Student: I want to learn what makes a binder better against the Rap1a immunity protein domain-containing protein from a Sphingomonadales bacterium. The target chain is MPVIRRLGWAAGLVLLAVALPAQAMPVSEFLKRWERLGTLGQMAGLDPDGAALTSELRGIVEGFRIDVDAGAKASKPIACPPPKGEAQLASGPLIAYLGGLSPTEQEAELKPALYAYLIKLYPCPAA
The starting design is a 64-residue minibinder: MARRRRADLSPRERRRVERALREAEEAGQPDRPLFVDLDWGDDPDVLWFYPKDGEVFYFREPRR

Predicted starting complex, target first:
């Protein structure tokens, strides 16, 4: 039974370009927006970057806390932070740490860099 | 974005802000807006402040 189809060239619209992963903020973009925010003085509280940068950091720190709790339950904690109410995340040392990263590291995602910072800050005791 | 009133800082919040100011100076970041997340994202409050002015305001982000 001969079946004749001419569909060879219509397949050029391959579905490649759509499924980008969720965009994560690179360290370099975070630092650039933080520096710009720093030039605004008291107007920084009105600039949308204040809320955007805070939301990015807060989302990452919430994920970090979930991962710390999951690791502790599995007896493989990724970090040993102080109890709730005693920890704080402050921008000064964080910005200094991120700014000290190499240019290649600064083009990478903020989330792994912030994880590395928090793990370094709160190492677990040796067994 | 909610902003704190000048009189809203508790003694605990002031101590945390003063600690953050010292840490920022030691880190070479003394004249930038600062924030303090008092409880690693469990507290809805993040405090922003400006060291030159001594004023503190904060941005509250609702959970979810």
């Amino acid at each position: 039974m001969p079946v004749i189809r001419r569909l060879g060239w219509a397949a050029g619209l391959v579905l490649l370009a759509v499924a980008l992963p969720a965009q994560a903020m690179p360290v370099s973009e975070f630092l650039k927006r933080w520096e710009r925010l720093g030039t605004l003085g008291q107007m920084a509280g009105l600039d949308p970057d204040g809320a955007a940068l805070t939301s990015e950091l807060r989302g990452i720190v919430e994920g970090f806390r979930i991962d710390v709790d999951a690791g502790a339950k599995a007896s493989k904690p990724i970090a040993c932070p102080p109890p709730k109410g005693e920890a704080q995340l402050a921008s000064g040392p964080l910005i200094a740490y991120l700014g000290g990263l190499s240019p290649t590291e600064q083009e990478a995602e903020l989330k792994p860099a912030l994880y590395a910072y928090l793990i370094k800050l709160y190492p677990c005791p040796a067994a | 974005m909610a902003r704190r009133r000048r009189a809203d800082l508790s003694p605990r919040e002031r101590r945390r802000v003063e600690r953050a100011l010292r840490e920022a100076e030691e880190a070479g970041q003394p004249d930038r807006p600062l924030f303090v997340d008092l409880d690693w994202g469990d507290d809805p409050d993040v405090l922003w402040f400006y060291p030159k002015d001594g004023e503190v305001f904060y941005f509250r982000e609702p959970r979810r």
How does it sit?

Tutor: Much of the contact runs through a long binder loop. In it, Arg32 forms a salt bridge with target Glu35, Phe35 packs on target Trp34, Leu57, Leu89 and Ser91, and Trp40 covers a patch including target Val61 and Arg65. Helix residues Arg12 and Arg16 reach the target loop at Gly85 to Gln88, while strand residues Trp48 and Tyr50 lie against the target around Trp34 to Gly50. Keep in mind that the structures are modelled, and that every binding effect I report comes from a computed score of the interface, not from an experiment.

Student: Take p.Leu34Asn first. Binder Leu34 only grazes target Ser91 and Gly92. Would you class the mutant as affinity-enhancing, affinity-reducing or neutral?

Tutor: Neutral, by prediction, so the starting design remains the current lead. Asn34 now hydrogen-bonds to target Ser91, but binder Glu61 stops packing on target Arg58. Probably the small polar gain and that loss roughly cancel.

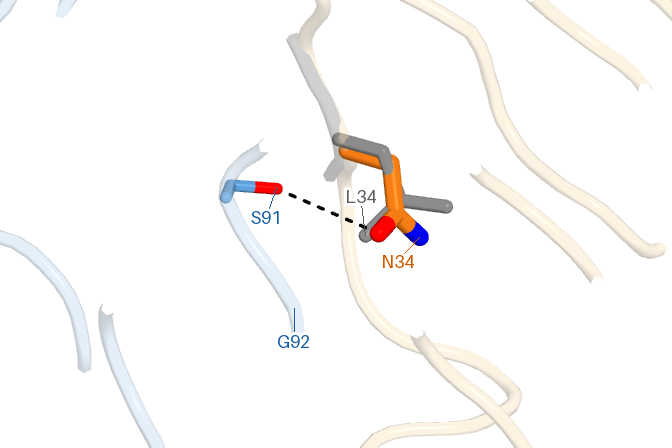
The p.Leu34Asn change beside target Ser91 and Gly92, with the old side chain in gray, the new one in orange and the target in blue. These views use one predicted model apiece and draw its polar contacts as dashes; the text counts only contacts that most of the models share.

Student: Next is p.Arg3Glu/p.Arg12Phe/p.Phe35Ile. Arg3 lightly touches target Gln42 and Leu46, and Arg12's side chain hydrogen-bonds to the backbone of target Gly85. Phe35 has the packing you described, plus paired backbone hydrogen bonds with target Ser91. Is binding preserved, improved or reduced?

Tutor: Reduced, the model predicts, and the lead stays put. The mutant's placement is too uncertain to read new contacts from. One likely cost is that phenylalanine cannot replace arginine's polar contact at position 12, but the three changes came together, so the blame can't be divided.

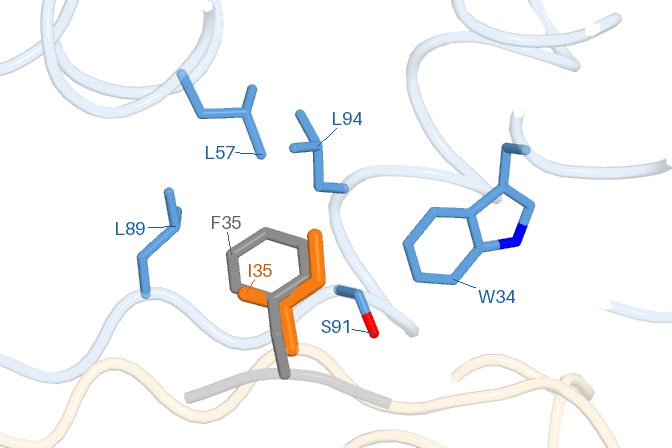
The p.Phe35Ile change near target Trp34, Leu57, Leu89, Ser91 and Leu94.

Student: What about p.Trp40Leu alone? Trp40 packs on target Val61, Phe64, Arg65, Pro81, Ala87 and Tyr122, and its backbone bonds to Arg65. Is the mutant predicted to improve on the current lead?

Tutor: No, the two are roughly equal, and the lead is unchanged. Leu40 still packs on target Val61, Arg65 and Ala87, adds Leu89, and keeps the backbone bond. Some contacts from binder Phe35, Asp42 and Asp43 disappear. My inference is that a smaller greasy side chain still covers enough of this patch.

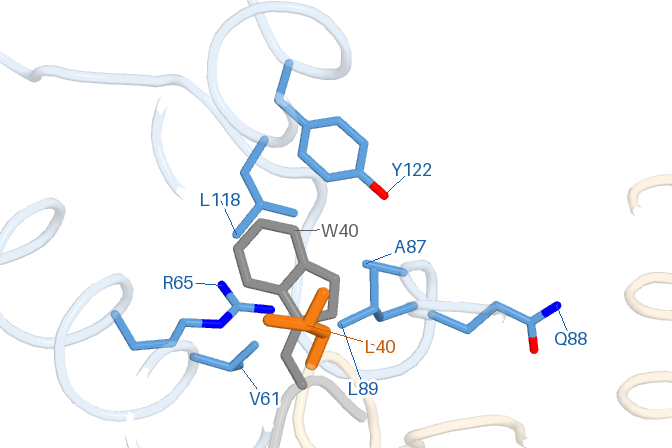
The p.Trp40Leu change near target Val61, Arg65, Ala87, Gln88, Leu89, Leu118 and Tyr122.

Student: Now p.Glu23Phe/p.Ala27Glu/p.Trp40Val. Glu23 packs on target Pro93, Ala27 brushes target Gly92, Pro93 and Ala96, and Trp40 is as before. What is the consequence for binding?

Tutor: Reduced binding, as computed, so nothing carries forward. No dependable placement emerges, and the new contacts are unknown. A charged Glu27 beside target Pro93 and Ala96 may be unwelcome, though neither it nor the smaller Val40 can be singled out.

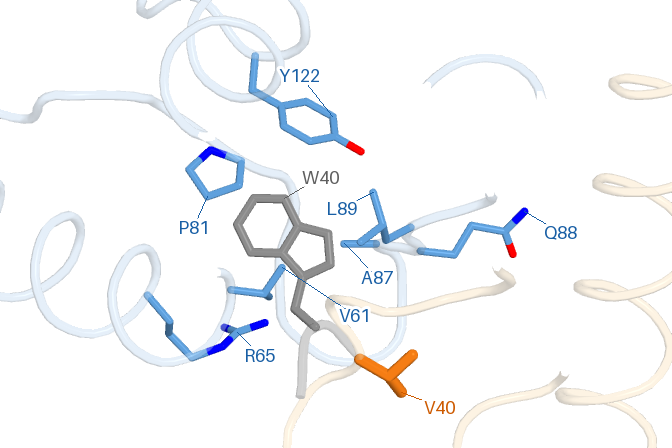
The p.Trp40Val change, with the mutant laid onto the earlier design's pose, near target Val61, Arg65, Pro81, Ala87, Gln88, Leu89 and Tyr122.

Student: Then p.Phe35Leu/p.Trp40Leu/p.Phe59Tyr. Phe35 and Trp40 have their usual contacts, and Phe59 packs on target Ala51. Enhancing, reducing or neutral?

Tutor: Affinity-enhancing, according to the prediction. All three changes carry forward in a new current lead. Leu35 keeps target Trp34, Ser91 and the paired backbone bonds, and swaps Leu57 and Leu89 for Thr54. Tyr59 keeps Ala51 and adds Thr54, while Leu40 now only skims the target. Leucine probably suits position 35 because it stays greasy in a smaller volume. Since p.Trp40Leu alone made no real difference, it doesn't explain the gain by itself.

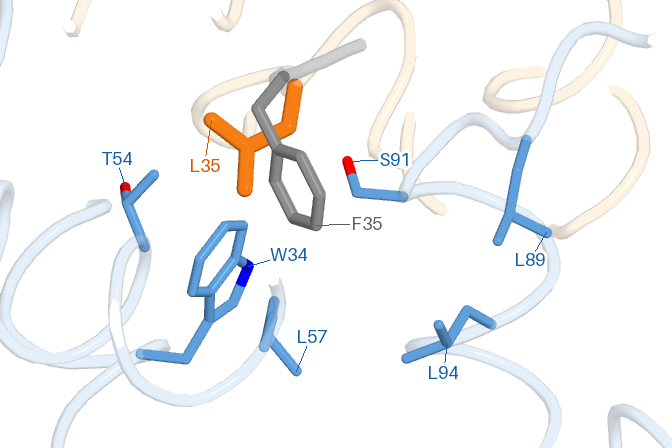
The p.Phe35Leu change near target Trp34, Thr54, Leu57, Leu89, Ser91 and Leu94.

Student: On that lead, consider p.Leu34Asn/p.Leu38Pro/p.Glu61Tyr. Leu34 grazes target Ser91 and Gly92. Leu38 packs on target Leu57 and Leu89 and shares paired backbone hydrogen bonds with Leu89. Glu61 packs on target Arg58 and forms a salt bridge with it. Is binding preserved, improved or reduced?

Tutor: Reduced, and by a large margin in the prediction. The lead holds. The mutant has no trustworthy placement. Proline is rigid and poorly suited to paired backbone bonding, so Pro38 is a suspect, but this mutant alone can't convict it.

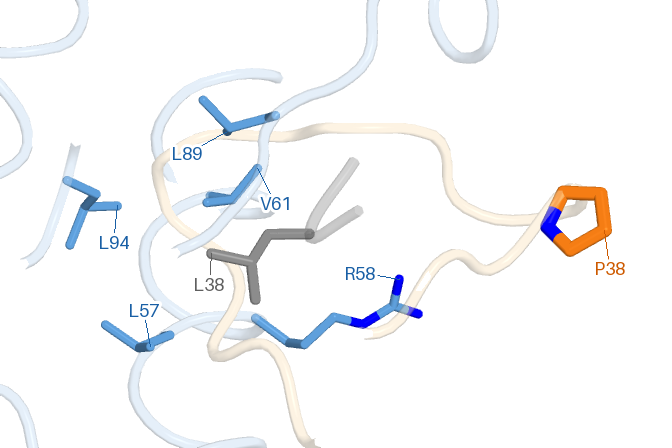
The p.Leu38Pro change, with the mutant laid onto the earlier design's pose, near target Leu57, Arg58, Val61, Leu89 and Leu94.

Student: So test p.Leu38Pro alone, with the same leucine contacts at stake. Is it predicted to be an improvement on the current lead?

Tutor: No, it is a large step backward, and the lead stays. Again the model finds no reliable placement. This time the change is isolated: Pro38 is enough to spoil the predicted binding, probably because it gives up both leucine's greasy packing and the backbone pairing.

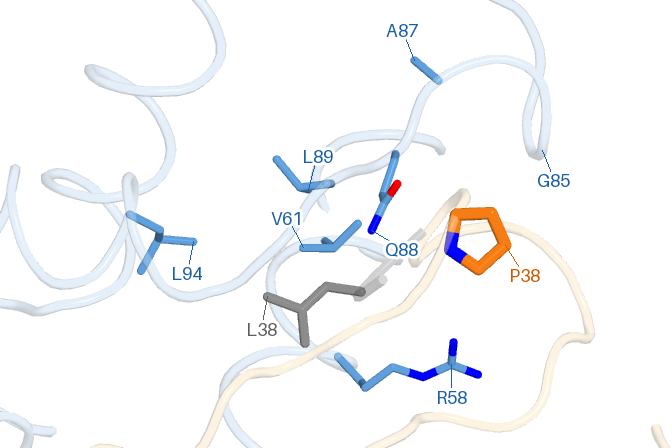
The p.Leu38Pro change, with the mutant laid onto the earlier design's pose, near target Arg58, Val61, Gly85, Ala87, Gln88, Leu89 and Leu94.

Student: How about p.Pro44Gly? Pro44 touches the target through one backbone hydrogen bond to Arg58. What happens to binding?

Tutor: It is essentially unaltered in the prediction, so the lead remains as it was. Gly44 makes no lasting contact with the target. That suggests the lost backbone bond contributed little.

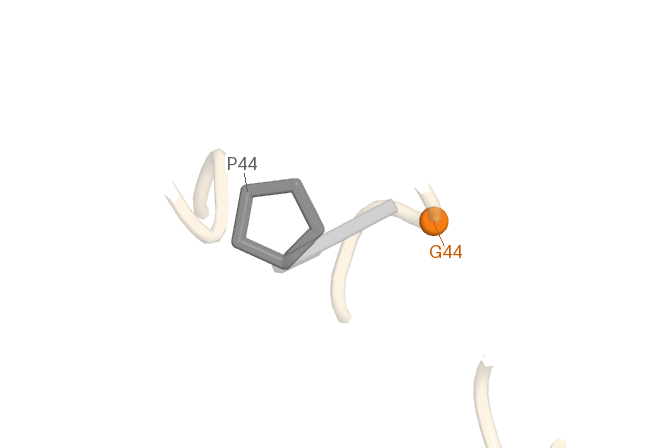
The p.Pro44Gly change, with the old binder laid onto the new pose and no target residue close enough to be drawn.

Student: And p.Arg32Gln/p.Pro33Gly/p.Lys52Gln? Arg32 has its salt bridge with target Glu35, Pro33 packs on target Leu37 and Gly38, and Lys52 has no steady contact. How would you class it?

Tutor: Affinity-reducing, as modelled, and not carried forward. Gln32 packs on target Gly38 and bonds to its backbone, Gly33's backbone bonds to target Ser91, and Gln52 still touches nothing steadily. The binder also shifts, and Leu35 loses target Trp34 and its backbone pairing with Ser91. Neutral glutamine cannot keep arginine's salt bridge, a likely part of the cost, though the changes aren't separated.

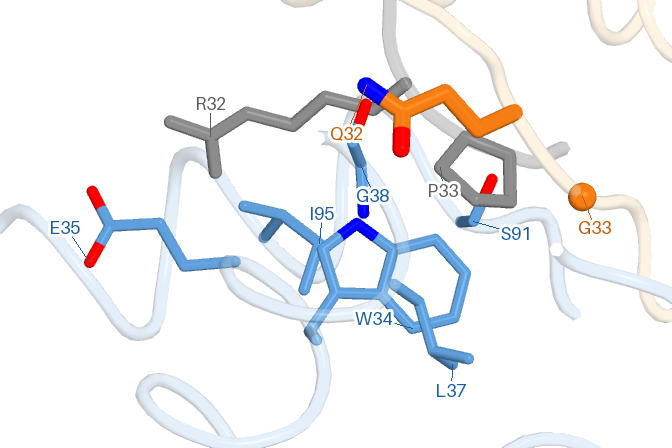
The p.Arg32Gln and p.Pro33Gly changes near target Trp34, Glu35, Leu37, Gly38, Ser91 and Ile95.

Student: Let me return to p.Leu34Asn, now made on the current lead. Leu34 still only grazes target Ser91 and Gly92. Is binding preserved, improved or reduced?

Tutor: Reduced, with a large predicted loss, so Leu34 stays. The placement is unreliable, and the leucine's light contacts don't explain so big an effect. The same change was neutral in the starting design, so its cost seems to depend on the surrounding sequence.

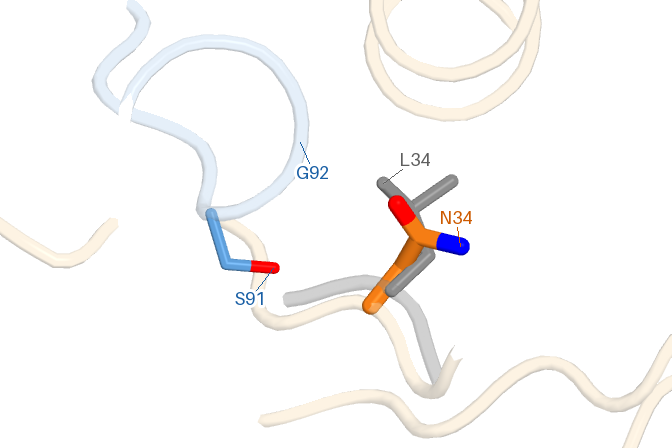
The p.Leu34Asn change in the later lead, near target Ser91 and Gly92.

Student: Next is p.Pro44Gly/p.Phe57Thr/p.Glu61Tyr. Pro44 has its backbone bond to target Arg58, Phe57 packs on target Gln42, and Glu61 packs on and pairs with Arg58. Is this predicted to beat the current lead?

Tutor: Yes, it is an improvement, and all three changes enter the new lead. Tyr61's side chain hydrogen-bonds to the backbone of target Gly45 and packs on Gly50, Ala51 and Thr54. Gly44 merely brushes Arg58, Thr57 has no steady contact, and binder Tyr59 gains target Leu46. Tyrosine plausibly helps by joining an aromatic face to a polar group, but the gain belongs to the trio.

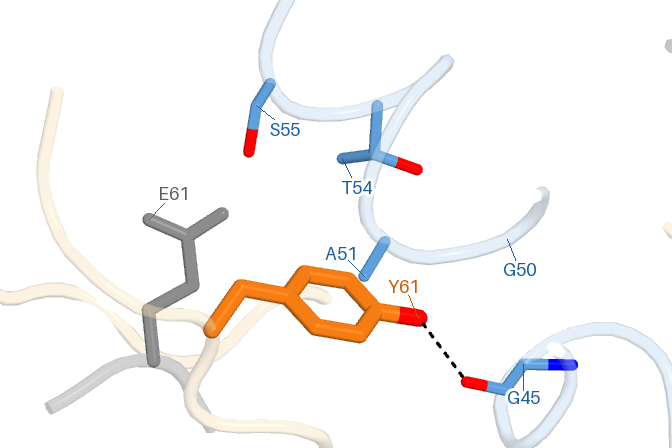
The p.Glu61Tyr change, with the old binder laid onto the new pose, near target Gly45, Gly50, Ala51, Thr54 and Ser55.

Student: Now p.Arg12Lys/p.Ala20Lys/p.Asp39Ser. Arg12's side chain bonds to the backbone of target Gly85, Ala20 grazes Gln88 and Ala90, and Asp39 packs on Val61 and forms a salt bridge with Arg65. What is the effect on binding?

Tutor: Strongly reduced binding, the computation says, and the lead is kept. No new contacts can be trusted. Uncharged Ser39 cannot hold a salt bridge with target Arg65, which probably hurts, though the two lysines may contribute.

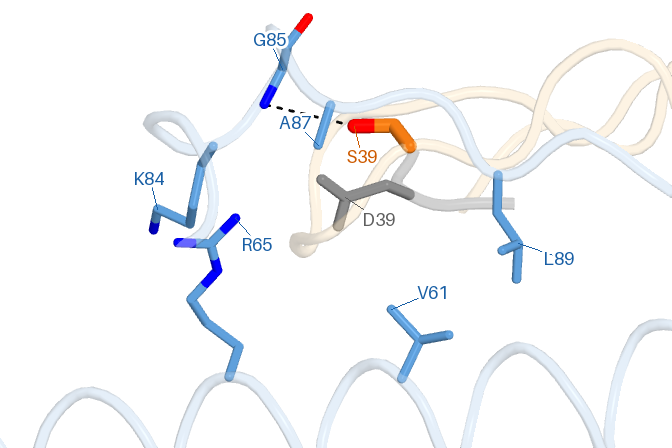
The p.Asp39Ser change near target Val61, Arg65, Lys84, Gly85, Ala87 and Leu89.

Student: What of p.Gly54Asp? Gly54 has no steady contact with the target. Enhancing, reducing or neutral?

Tutor: Affinity-enhancing, by prediction, and Asp54 joins the current lead. It doesn't touch the target steadily either. Elsewhere, binder Tyr50's side chain gains a hydrogen bond to the backbone of target Gln42, while Tyr61 loses Gly50. The effect must be indirect, and the contacts don't really explain it.

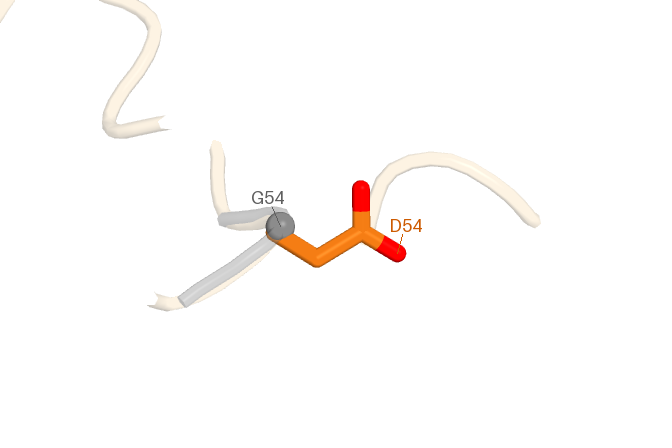
The p.Gly54Asp change, with no target residue close enough to be drawn.

Student: Try p.Leu35Gln/p.Leu38Met/p.Arg64Phe. Leu35 packs on target Trp34, Thr54 and Ser91 and pairs with Ser91 through the backbone. Leu38 has its packing and pairing at Leu57 and Leu89, and Arg64 packs on Ser55. Is binding preserved, improved or reduced?

Tutor: Reduced, again by a large predicted margin, and the lead stands. The mutant's placement can't be relied on. Polar Gln35 is probably a poor match for a spot beside target Trp34, but the three changes can't be told apart.

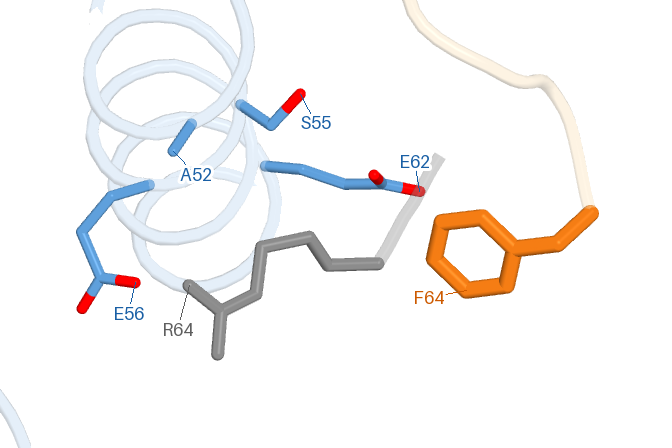
The p.Arg64Phe change, with the mutant laid onto the earlier design's pose, near target Ala52, Ser55, Glu56 and Glu62.

Student: And p.Pro30Ala? Pro30 makes no steady contact with the target. Is it predicted to improve on the current lead?

Tutor: Yes, an improvement, so Ala30 is carried forward. It makes no steady contact itself, but binder Tyr61 packs on target Gly50 again. Alanine is less rigid than proline, which may let the binder settle better, though one regained contact is thin evidence.

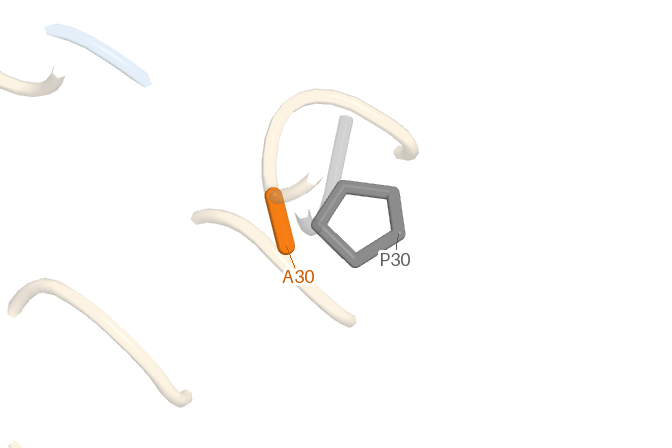
The p.Pro30Ala change, with no target residue close enough to be drawn.

Student: Consider p.Ala7Ser/p.Leu34Asn/p.Leu38Pro on this lead. Ala7 touches nothing steadily, Leu34 grazes target Ser91, and Leu38 has its usual contacts with Leu57 and Leu89. What is the consequence?

Tutor: Reduced binding, in the model's estimate, and the lead is unchanged. Here the contacts can be read. Pro38 only brushes target Ala87 and Gln88, having lost the leucine packing and backbone pairing, which fits its poor result alone. Asn34 still grazes Ser91, and Ser7 remains idle. Binder Arg16 gains side-chain bonds to target Ala87 and Gln88, but Arg3 loses Gln42.

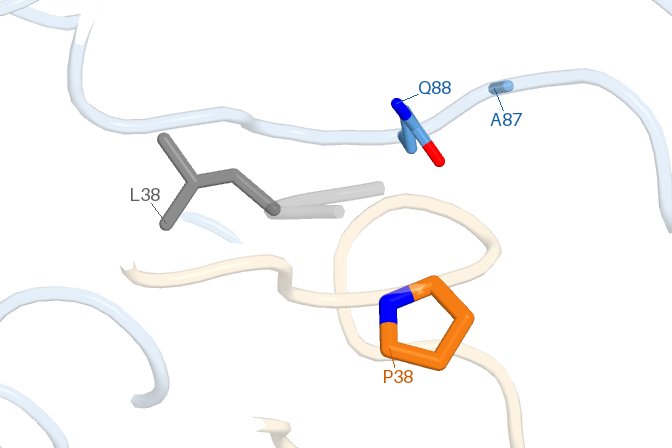
The p.Leu38Pro change, with the old binder laid onto the new pose, near target Ala87 and Gln88.

Student: And p.Leu34Asn alone on this lead, where Leu34 lightly touches target Ser91? How do you class it?

Tutor: Affinity-reducing, strongly so in the prediction, and Leu34 is retained. Asn34 lightly touches target Ser91 and Gly92. Binder Asp39 gains Leu89, but Arg3 loses Gln42 and Pro33 loses Gly41. These modest shifts don't account for the size of the drop.

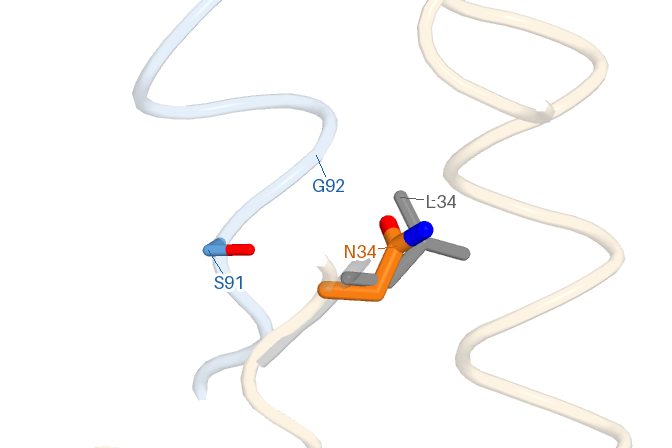
The p.Leu34Asn change in the lead carrying Ala30, near target Ser91 and Gly92.

Student: Which design comes out best overall?

Tutor: The p.Pro30Ala mutant, predicted to be far better than the start. It carries p.Pro30Ala, p.Phe35Leu, p.Trp40Leu, p.Pro44Gly, p.Gly54Asp, p.Phe57Thr, p.Phe59Tyr and p.Glu61Tyr. Its sequence is MARRRRADLSPRERRRVERALREAEEAGQADRPLLVDLDLGDDGDVLWFYPKDDEVTYYRYPRR

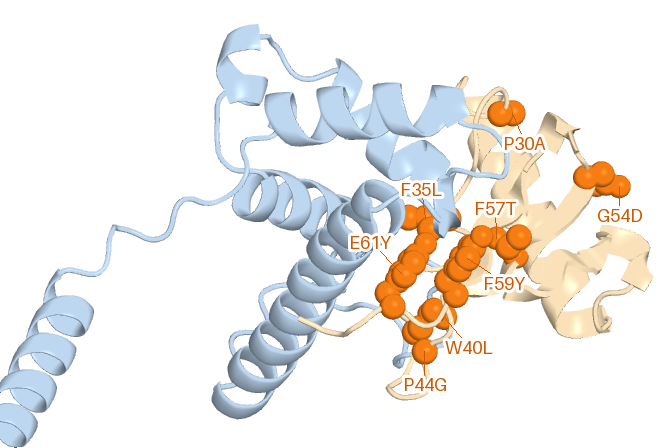
The whole final complex, with the target in pale blue, the binder in pale orange and the side chains that differ from the start as orange spheres.

Student: So what does this target want from a binder?

Tutor: The predictions favor a greasy loop centred on binder Leu35 and Leu38, each paired through its backbone with the target, at Ser91 and Leu89. Avoid proline at 38, which fails even alone. Isoleucine or glutamine at 35 and methionine at 38 appear only in losing groups, so the case against them is weaker. Keep Leu34 in the improved designs, although its contacts don't show why.

Around that core, the predictions favor charges that match the target: Arg32 facing Glu35, and Asp39 facing Arg65. Neutral replacements lose there, but only alongside other changes. Tyrosines at 59 and 61 suit the surface around target Gly45, Ala51 and Thr54, again on evidence from grouped changes.

Position 40 accepts leucine in place of tryptophan, while valine is seen only in a losing group. Position 44 tolerates glycine. Finally, don't ignore residues away from the interface: Asp54 and Ala30 each bring a predicted gain alone without steadily touching the target.